# Nanobody substitutions against a Cohaesibacter response regulatory domain-containing protein

Target sequence: MTTIEPNFLIVESWYVVALELQYHVERFFGGRCRIVSSNDLDAVLLGEGAFACIICDTGPVQDLPDDFLRAIQVSKIPLVFTTSCDTFLMGVPGFETVPVLGKPYQVHDLVKAITMVMRASSVPPDSSAQQ

Starting nanobody, numbered sequentially like the target: QVQLQESGGGLVQAGGSLRLSCAASRSISSFLAMNWYRQPPGMQRELVATIVGGGLTDYADSVKGRFTISRDRARNTVYLQMNSLKPEDTGVYYCNAVSAGNANRGVEAYWGQGTQVTVSS

Folding the sequences together gives this model.
Amino acid sequence: MTTIEPNFLIVESWYVVALELQYHVERFFGGRCRIVSSNDLDAVLLGEGAFACIICDTGPVQDLPDDFLRAIQVSKIPLVFTTSCDTFLMGVPGFETVPVLGKPYQVHDLVKAITMVMRASSVPPDSSAQQ
Amino acid sequence: QVQLQESGGGLVQAGGSLRLSCAASRSISSFLAMNWYRQPPGMQRELVATIVGGGLTDYADSVKGRFTISRDRARNTVYLQMNSLKPEDTGVYYCNAVSAGNANRGVEAYWGQGTQVTVSS
């Protein structure tokens, strides 16, 4: 089966920034990104795709709808925040374990953060059954 | 169904080298990332090395400069070359792969059964 459905969701209102992020994510992980502005967020998006990771710009904090943030938490889809706001560099309230990348970030740090959250979202299989 | 099988562990003296292999039952090009972990005796499992689909690698600070992760896509195998081994590197080494999940599930992770590495002083 050929899958062309996006593996990554980018929430970013500055379209040039979103395109640069898409380029790096697709280069290092493959698959496809879906780009959504924070103004166009809809929690239904999370139910329509098989996203391996969400990369979400915090923007001004008031632009992220509470129902979308709650849907992210329920979905358990791996999440990385990006931000230009100094207040969020220490963590986003309610998402204290989620890594936050301050803009400008290095590509290596972006790839590391995405890999880390994808890794952390899983539990090991029963290791006693594998021998 | 994905299976990962580690090999290449053993007993080695400090300063020595080992090369671990992790053979996958499907194309490793389909994974978003592959990782090596280790579990030292009496401790929690810890990340050692990562290689992502595009080839970028990263390492735990304790192994940088001594360990190298690599892959052979034709053989569906990921390797961990371990040089200048120390007794602190002793543990069970696990291979791990991460792929996109089915719709609405994000990621799936697969684990090998592990291979023992023992470094004597």
């Amino acid at each position: 089966m050929t899958t062309i459905e996006p593996n990554f969701l980018i929430v970013e209102s500055w379209y040039v920034v979103a395109l640069e992020l898409q380029y790096h994510v697709e280069r290092f992980f493959g698959g496809r990104c879906r780009i959504v502005s924070s103004n166009d967020l809809d929690a239904v998006l999370l139910g329509e795709g098989a996203f391996a990771c969400i990369i979400c710009d915090t923007g001004p904090v008031q632009d992220l709808p509470d129902d979308f943030l709650r849907a992210i938490q329920v979905s358990k889809i791996p999440l990385v925040f990006t931000t230009s706001c100094d207040t969020f560099l220490m963590g986003v309230p309610g998402f204290e374990t989620v890594p936050v990348l301050g803009k400008p970030y290095q590509v290596h740090d972006l790839v590391k953060a995405i890999t880390m959250v994808m890794r952390a979202s899983s539990v090991p299989p029963d290791s006693s059954a594998q021998q | 169904q994905v299976q990962l099988q580690e090999s290449g562990g053993g007993l080695v003296q400090a300063g020595g080298s080992l090369r671990l292999s992790c053979a996958a039952s499907r194309s490793i090009s389909s994974f978003l990332a592959m990782n090596w972990y280790r579990q030292p005796p009496g401790m929690q499992r810890e990340l050692v090395a990562t290689i992502v689909g595009g080839g970028l690698t990263d390492y735990a600070d304790s192994v940088k400069g001594r360990f190298t992760i690599s892959r052979d896509r034709a053989r569906n195998t990921v390797y961990l070359q371990m040089n200048s081994l120390k007794p602190e590197d002793t543990g069970v080494y696990y291979c791990n792969a991460v792929s996109a999940g089915n719709a609405n599930r994000g990621v799936e992770a697969y684990w090998g059964q592990g291979t023992q590495v023992t470094v004597s002083s």

All structures and binding effects here were computational predictions, and nothing was measured experimentally.

## CDR2 and the neighbouring loops

The first candidate put lysine in place of Thr57 in CDR2, which essentially left predicted binding as it was. Threonine had only grazed target His108, and lysine made no lasting contact, so little was at stake. The starting design remained the parent.

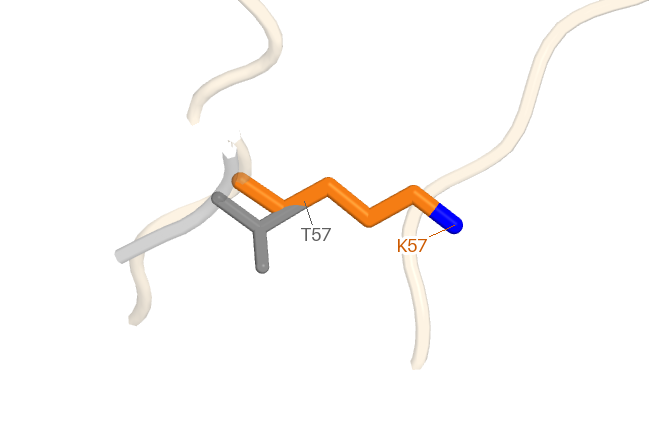
Lysine in place of Thr57, with the old side chain gray and the new one orange; target residues, blue in close-ups, are too distant to appear here. Only one of the repeated predictions is pictured each time, with dashes for its possible hydrogen bonds; the text goes by what most predictions agree on, which may be fewer bonds.

Bearing isoleucine in place of Leu32 in CDR1 and threonine in place of Val52 in CDR2, the binder was predicted to bind less strongly, and the pair was dropped. Leu32 had rested against target Phe8, Phe29 and Met118, and Val52 against target Phe28, Phe29, Val111 and Thr115. The candidate could not be docked reliably. Altered branching or added polarity may have disturbed this largely hydrophobic patch.

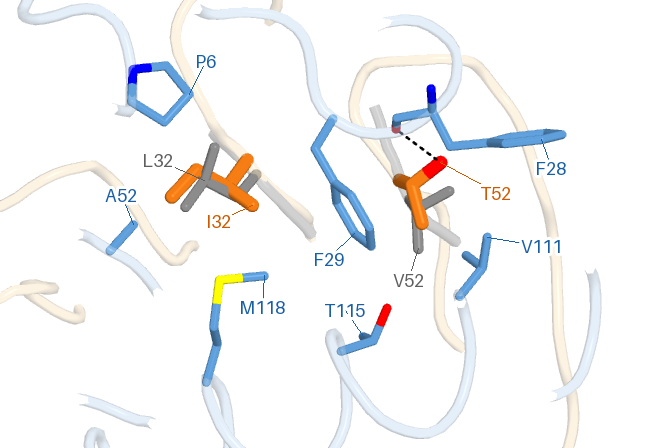
Isoleucine in place of Leu32 and threonine in place of Val52, near target Phe28, Phe29 and Met118.

Isoleucine in place of Gly106 in CDR3 amounted to a large downgrade in predicted binding and was discarded. Glycine had lightly brushed target Ala50, Phe51 and Ala52. No dependable pose emerged with isoleucine, whose β-branched side chain may have suited the loop's conformation poorly.

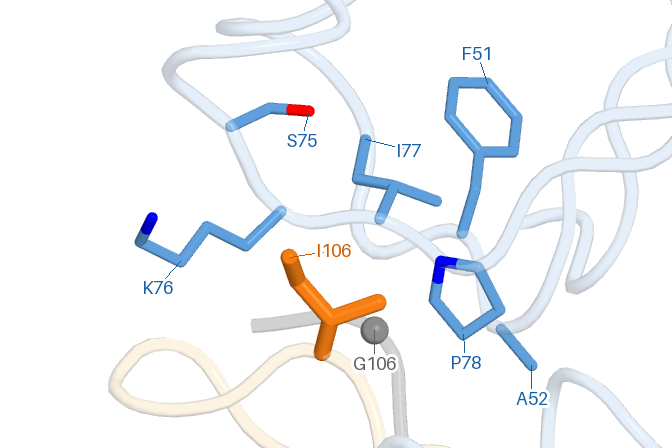
Isoleucine in place of Gly106, near target Phe51, Ala52 and Ile77.

According to the model, serine in place of Gly54 in CDR2, with leucine in place of Val107 in CDR3, likely diminished binding greatly. Gly54 had formed a backbone hydrogen bond with target Phe28, while Val107 had nestled against target Ala52, Pro78 and Met118. Both substitutions added bulk at close contacts, but the pose was uncertain and neither was tested alone. The parent was kept.

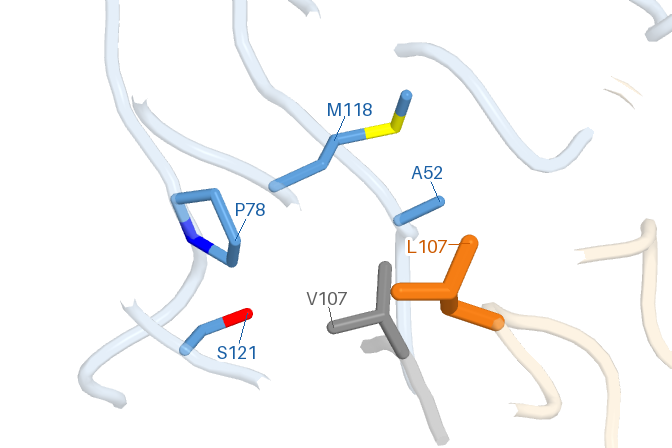
Leucine in place of Val107, near target Ala52, Pro78 and Met118.

With serine in place of Val52 as its only substitution, the binder was predicted to hold the target more loosely than the parent, which again stayed. The model could not place this candidate with confidence. Like threonine, serine brought a hydroxyl to the site facing target Phe28, Phe29 and Val111, suggesting that this position needed a nonpolar side chain.

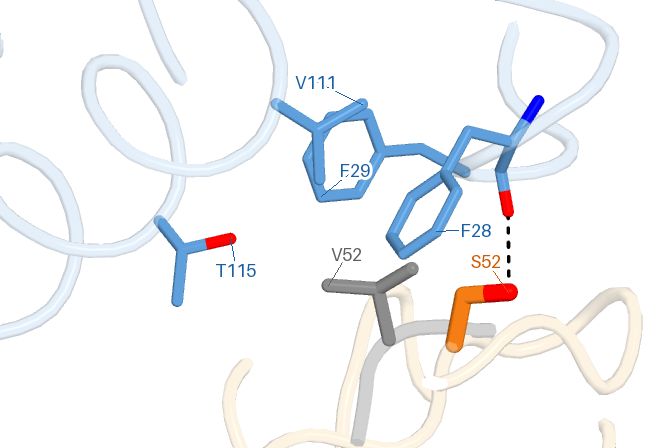
Serine in place of Val52, near target Phe28, Phe29, Val111 and Thr115.

## The CDR3 loop

When aspartate went in place of Asn102, the candidate roughly matched the parent in predicted binding and was not adopted. Both side chains merely skimmed target Ala50, so the added charge apparently had little to interact with.

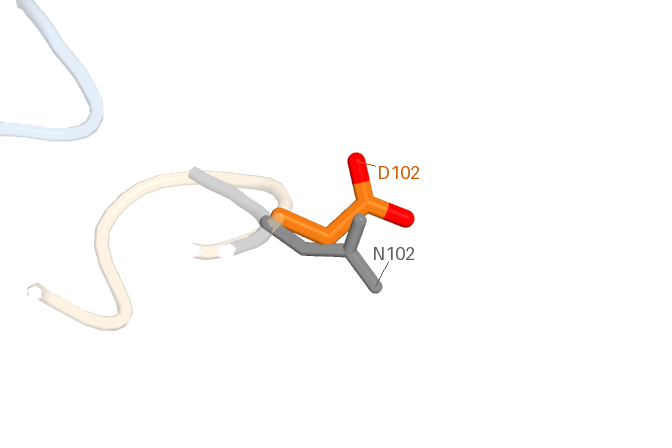
Aspartate in place of Asn102, with no target residue near enough to draw.

Arginine in place of Asn104, together with proline in place of Gly106, boosted predicted binding, and this candidate became the parent. Position 104 had no persistent target contact before or after. Proline exchanged glycine's faint contacts for packing against target Ile77 and may also have stiffened the loop. The contacts pointed toward proline, although the two substitutions were not separated.

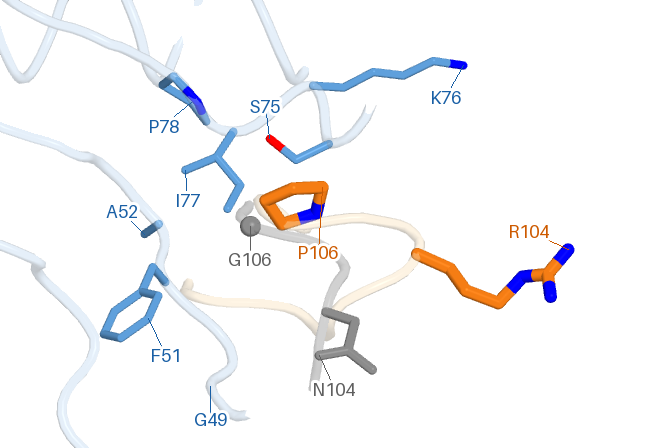
Arginine in place of Asn104 and proline in place of Gly106, near target Phe51, Ile77 and Pro78.

Carrying serine in place of Ala109, the binder was expected to bind less strongly, so alanine was retained. Both residues lay against target Ser122, and the contacts did not explain the loss.

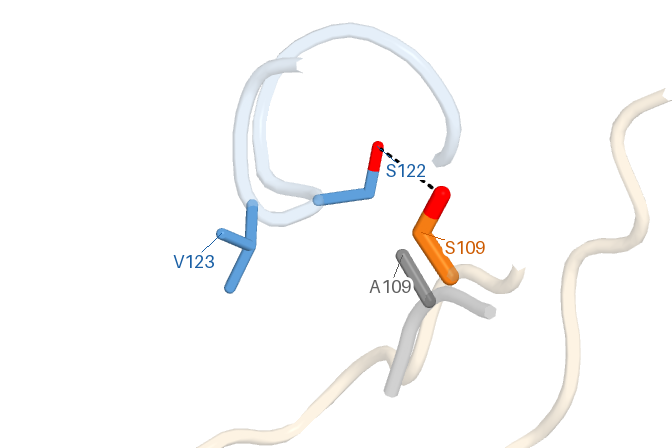
Serine in place of Ala109, near target Ser122 and Val123.

## Loops facing the target's helices

Lysine in place of Gly53 in CDR2 was a large upgrade to predicted binding and was carried forward. Glycine's backbone hydrogen bond with target Phe28 gave way to packing against target Phe29. Elsewhere, binder Leu32 traded target Phe8 for Pro6, which binder Ala100 also reached. No salt bridge appeared, so the benefit plausibly came from lysine's long aliphatic stem covering the aromatic ring and from the resettling of nearby loops.

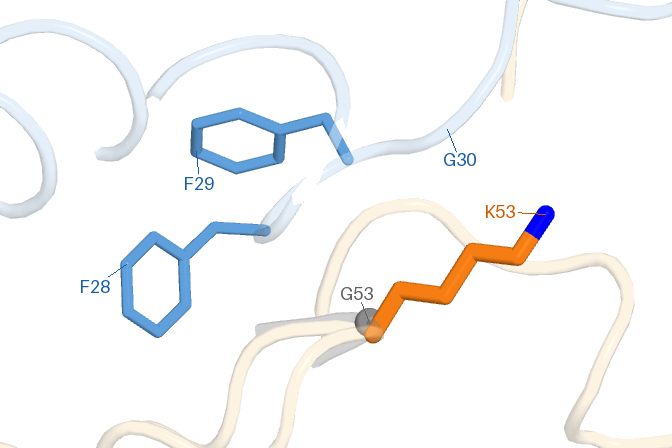
Lysine in place of Gly53, near target Phe28, Phe29 and Gly30.

The model indicated that alanine in place of Val98 and aspartate in place of Gly101, both in CDR3, likely weakened binding severely. Valine had leaned on target Arg119, a contact the shorter alanine did not maintain. Position 101 stayed at the fringe of target Ile4. Lost packing was a plausible cause, though replacing a flexible glycine could also have strained the loop. Neither substitution was kept.

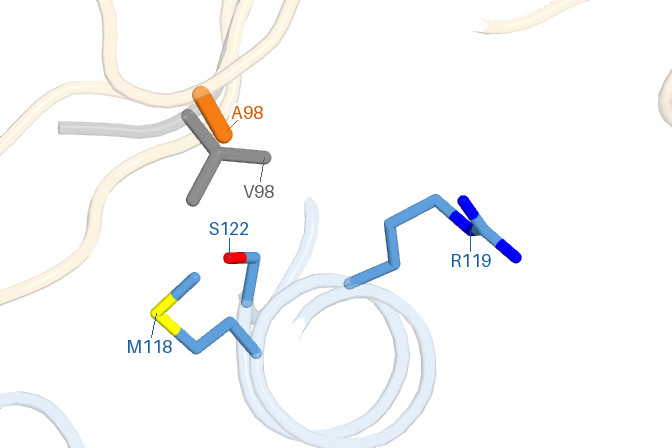
Alanine in place of Val98, near target Met118, Arg119 and Ser122.

After tyrosine was put in place of Ala33 in CDR1 and arginine in place of Gly54 in CDR2, the binder held on about as tightly as the parent in the prediction. Alanine had scarcely reached target Thr115. Tyrosine lay against target Phe29, Thr115, Met118 and Arg119, hydrogen bonding to the backbones of Thr115 and Arg119. Arginine gave up glycine's backbone bond and pressed against target Phe28 and the like-charged Arg27.

The pose shifted. Binder Lys53 gained packing and a backbone bond with target Phe28, and binder Leu32 returned to target Phe8. Contacts with target Pro6 were lost, as was that between binder Val52 and target Thr115. Gains and losses may have cancelled, and the parent stood.

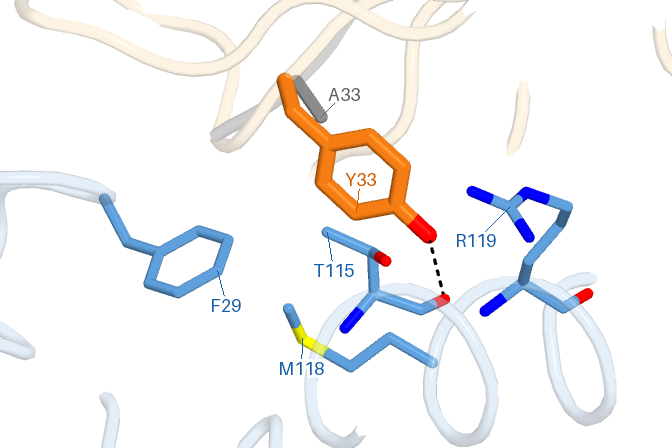
Tyrosine in place of Ala33, near target Phe29, Thr115, Met118 and Arg119.

With threonine in place of Gly54 and tryptophan in place of Asp58 in CDR2, the candidate left the parent as by far the better predicted binder and was set aside. No trustworthy pose was found. Tryptophan could not reproduce aspartate's salt bridge with target Lys112, and threonine may have disturbed the backbone bond with target Phe28. Their separate effects remained unknown.

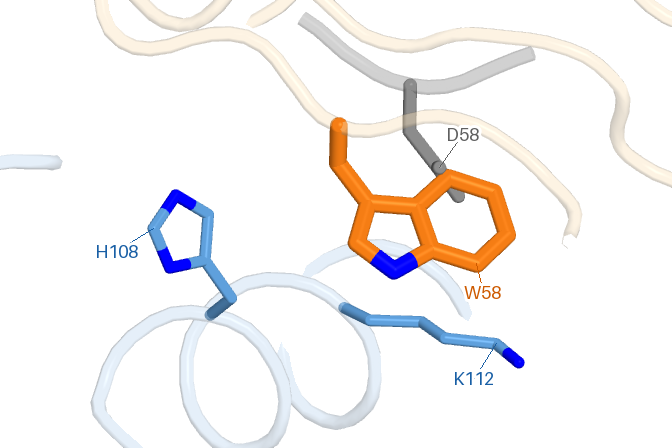
Tryptophan in place of Asp58, near target His108 and Lys112.

## CDR3 and the target's loops and tail

Asparagine in place of Pro106 left predicted binding essentially unchanged, and proline stayed. Asparagine preserved the parent's packing on target Ile77 and Pro78, and added contact with target Phe51 and a hydrogen bond to its backbone. Glycine, proline and asparagine are all common in turns, whereas isoleucine is not, so loop geometry may have mattered more here than extra contacts.

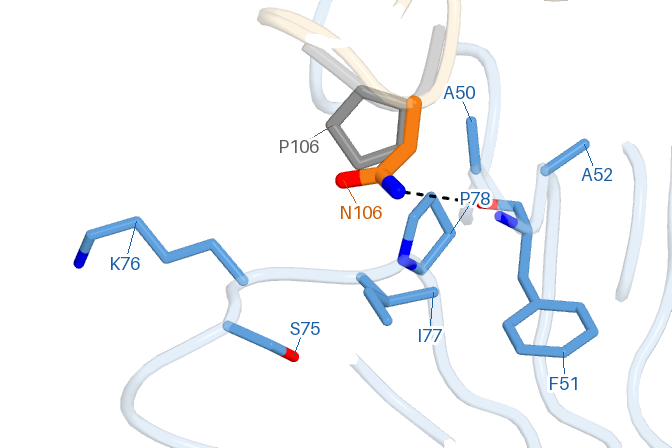
Asparagine in place of Pro106, near target Phe51, Ile77 and Pro78.

Bearing threonine in place of Asn102, the binder had about the same computed binding strength, and the parent was retained. Threonine brushed target Ile4 as well as Ala50, and binder Trp111 picked up contact with target Pro125. As with aspartate, the position seemed too peripheral to matter.

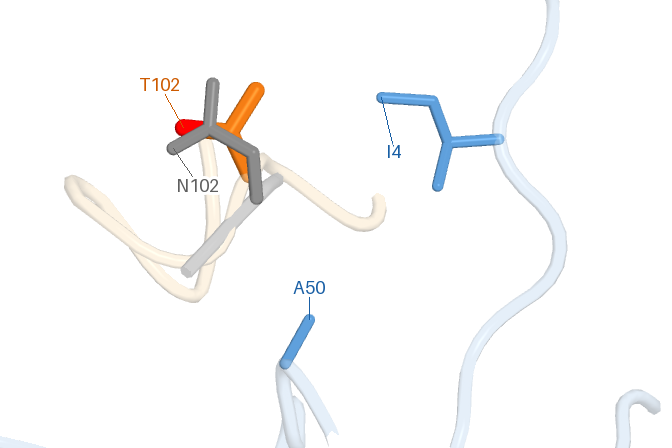
Threonine in place of Asn102, near target Ile4 and Ala50.

Isoleucine in place of Glu108 represented an upgrade to predicted binding and gave the new parent. Glutamate had only glanced off target Ser122, whereas isoleucine sat against target Pro125, whose nonpolar ring probably suited it better than a carboxylate. Binder Arg105 gained packing on target Val123 and a hydrogen bond to the backbone of target Pro124. Binder Asn35 gained a hydrogen bond to target Arg119, while binder Ala109 lost its packing on target Ser122.

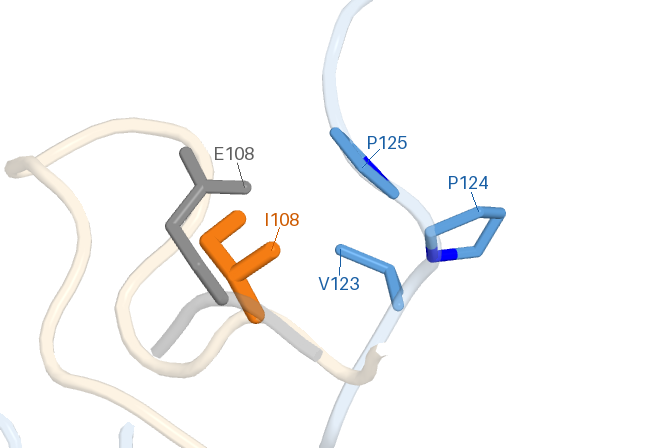
Isoleucine in place of Glu108, near target Val123, Pro124 and Pro125.

By the model's account, tryptophan in place of Tyr110 likely had no appreciable effect on binding, and it was not adopted. Either ring covered target Pro125, so the larger one apparently offered little more, despite a new contact between binder Pro106 and target Lys76.

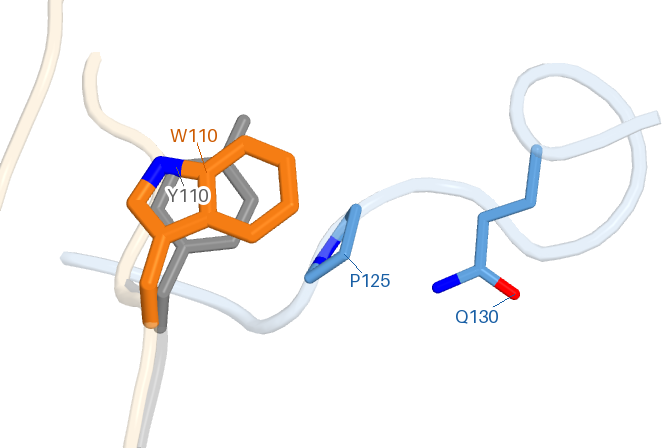
Tryptophan in place of Tyr110, near target Pro125 and Gln130.

## The whole interface

The best design carried Lys53, Arg104, Pro106 and Ile108. It was predicted to bind far better than the starting nanobody, with a confidently modelled interface.

Final sequence: QVQLQESGGGLVQAGGSLRLSCAASRSISSFLAMNWYRQPPGMQRELVATIVKGGLTDYADSVKGRFTISRDRARNTVYLQMNSLKPEDTGVYYCNAVSAGNARRPVIAYWGQGTQVTVSS

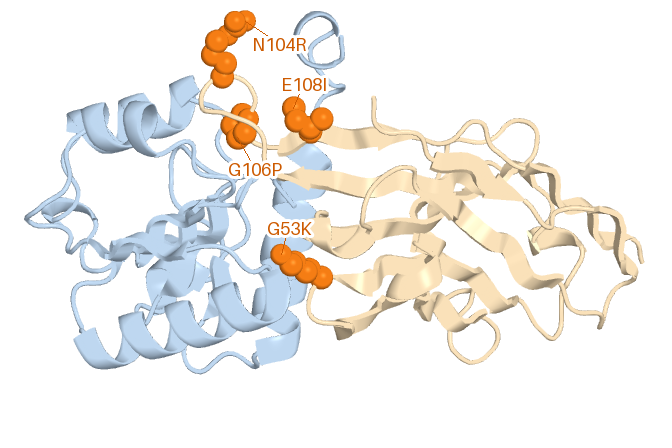
The final complex, with the target pale blue, the binder pale orange and side chains differing from the start as orange spheres.

The predictions favored nonpolar cover for the target surface around Phe28, Phe29, Val111 and Met118, supplied by binder Leu32, Val52, Leu56 and the stem of Lys53. Binder Gly54 bonded to the backbone of target Phe28, and an acidic residue at binder position 58 complemented target Lys112. Target Arg119 received hydrogen bonds from binder Asn35 and Thr50, and packing from binder Leu47 and Val98.

In CDR3, the predictions favored a turn-compatible residue at 106, a hydrophobic one at 108 and an aromatic one at 110, the latter two facing target Pro125. Binder Val107 filled the site beside target Ala52, Pro78 and Met118, and both it and binder Ala109 formed backbone bonds with target Val123. Binder positions 57 and 102 tolerated the substitutions tried.

The predictions argued against serine at binder positions 52 and 109 and isoleucine at 106. Replacing binder Leu32, Val98, Gly101 or Asp58, enlarging Val107, or putting serine or threonine at 54 also looked risky, although that evidence came only from paired substitutions.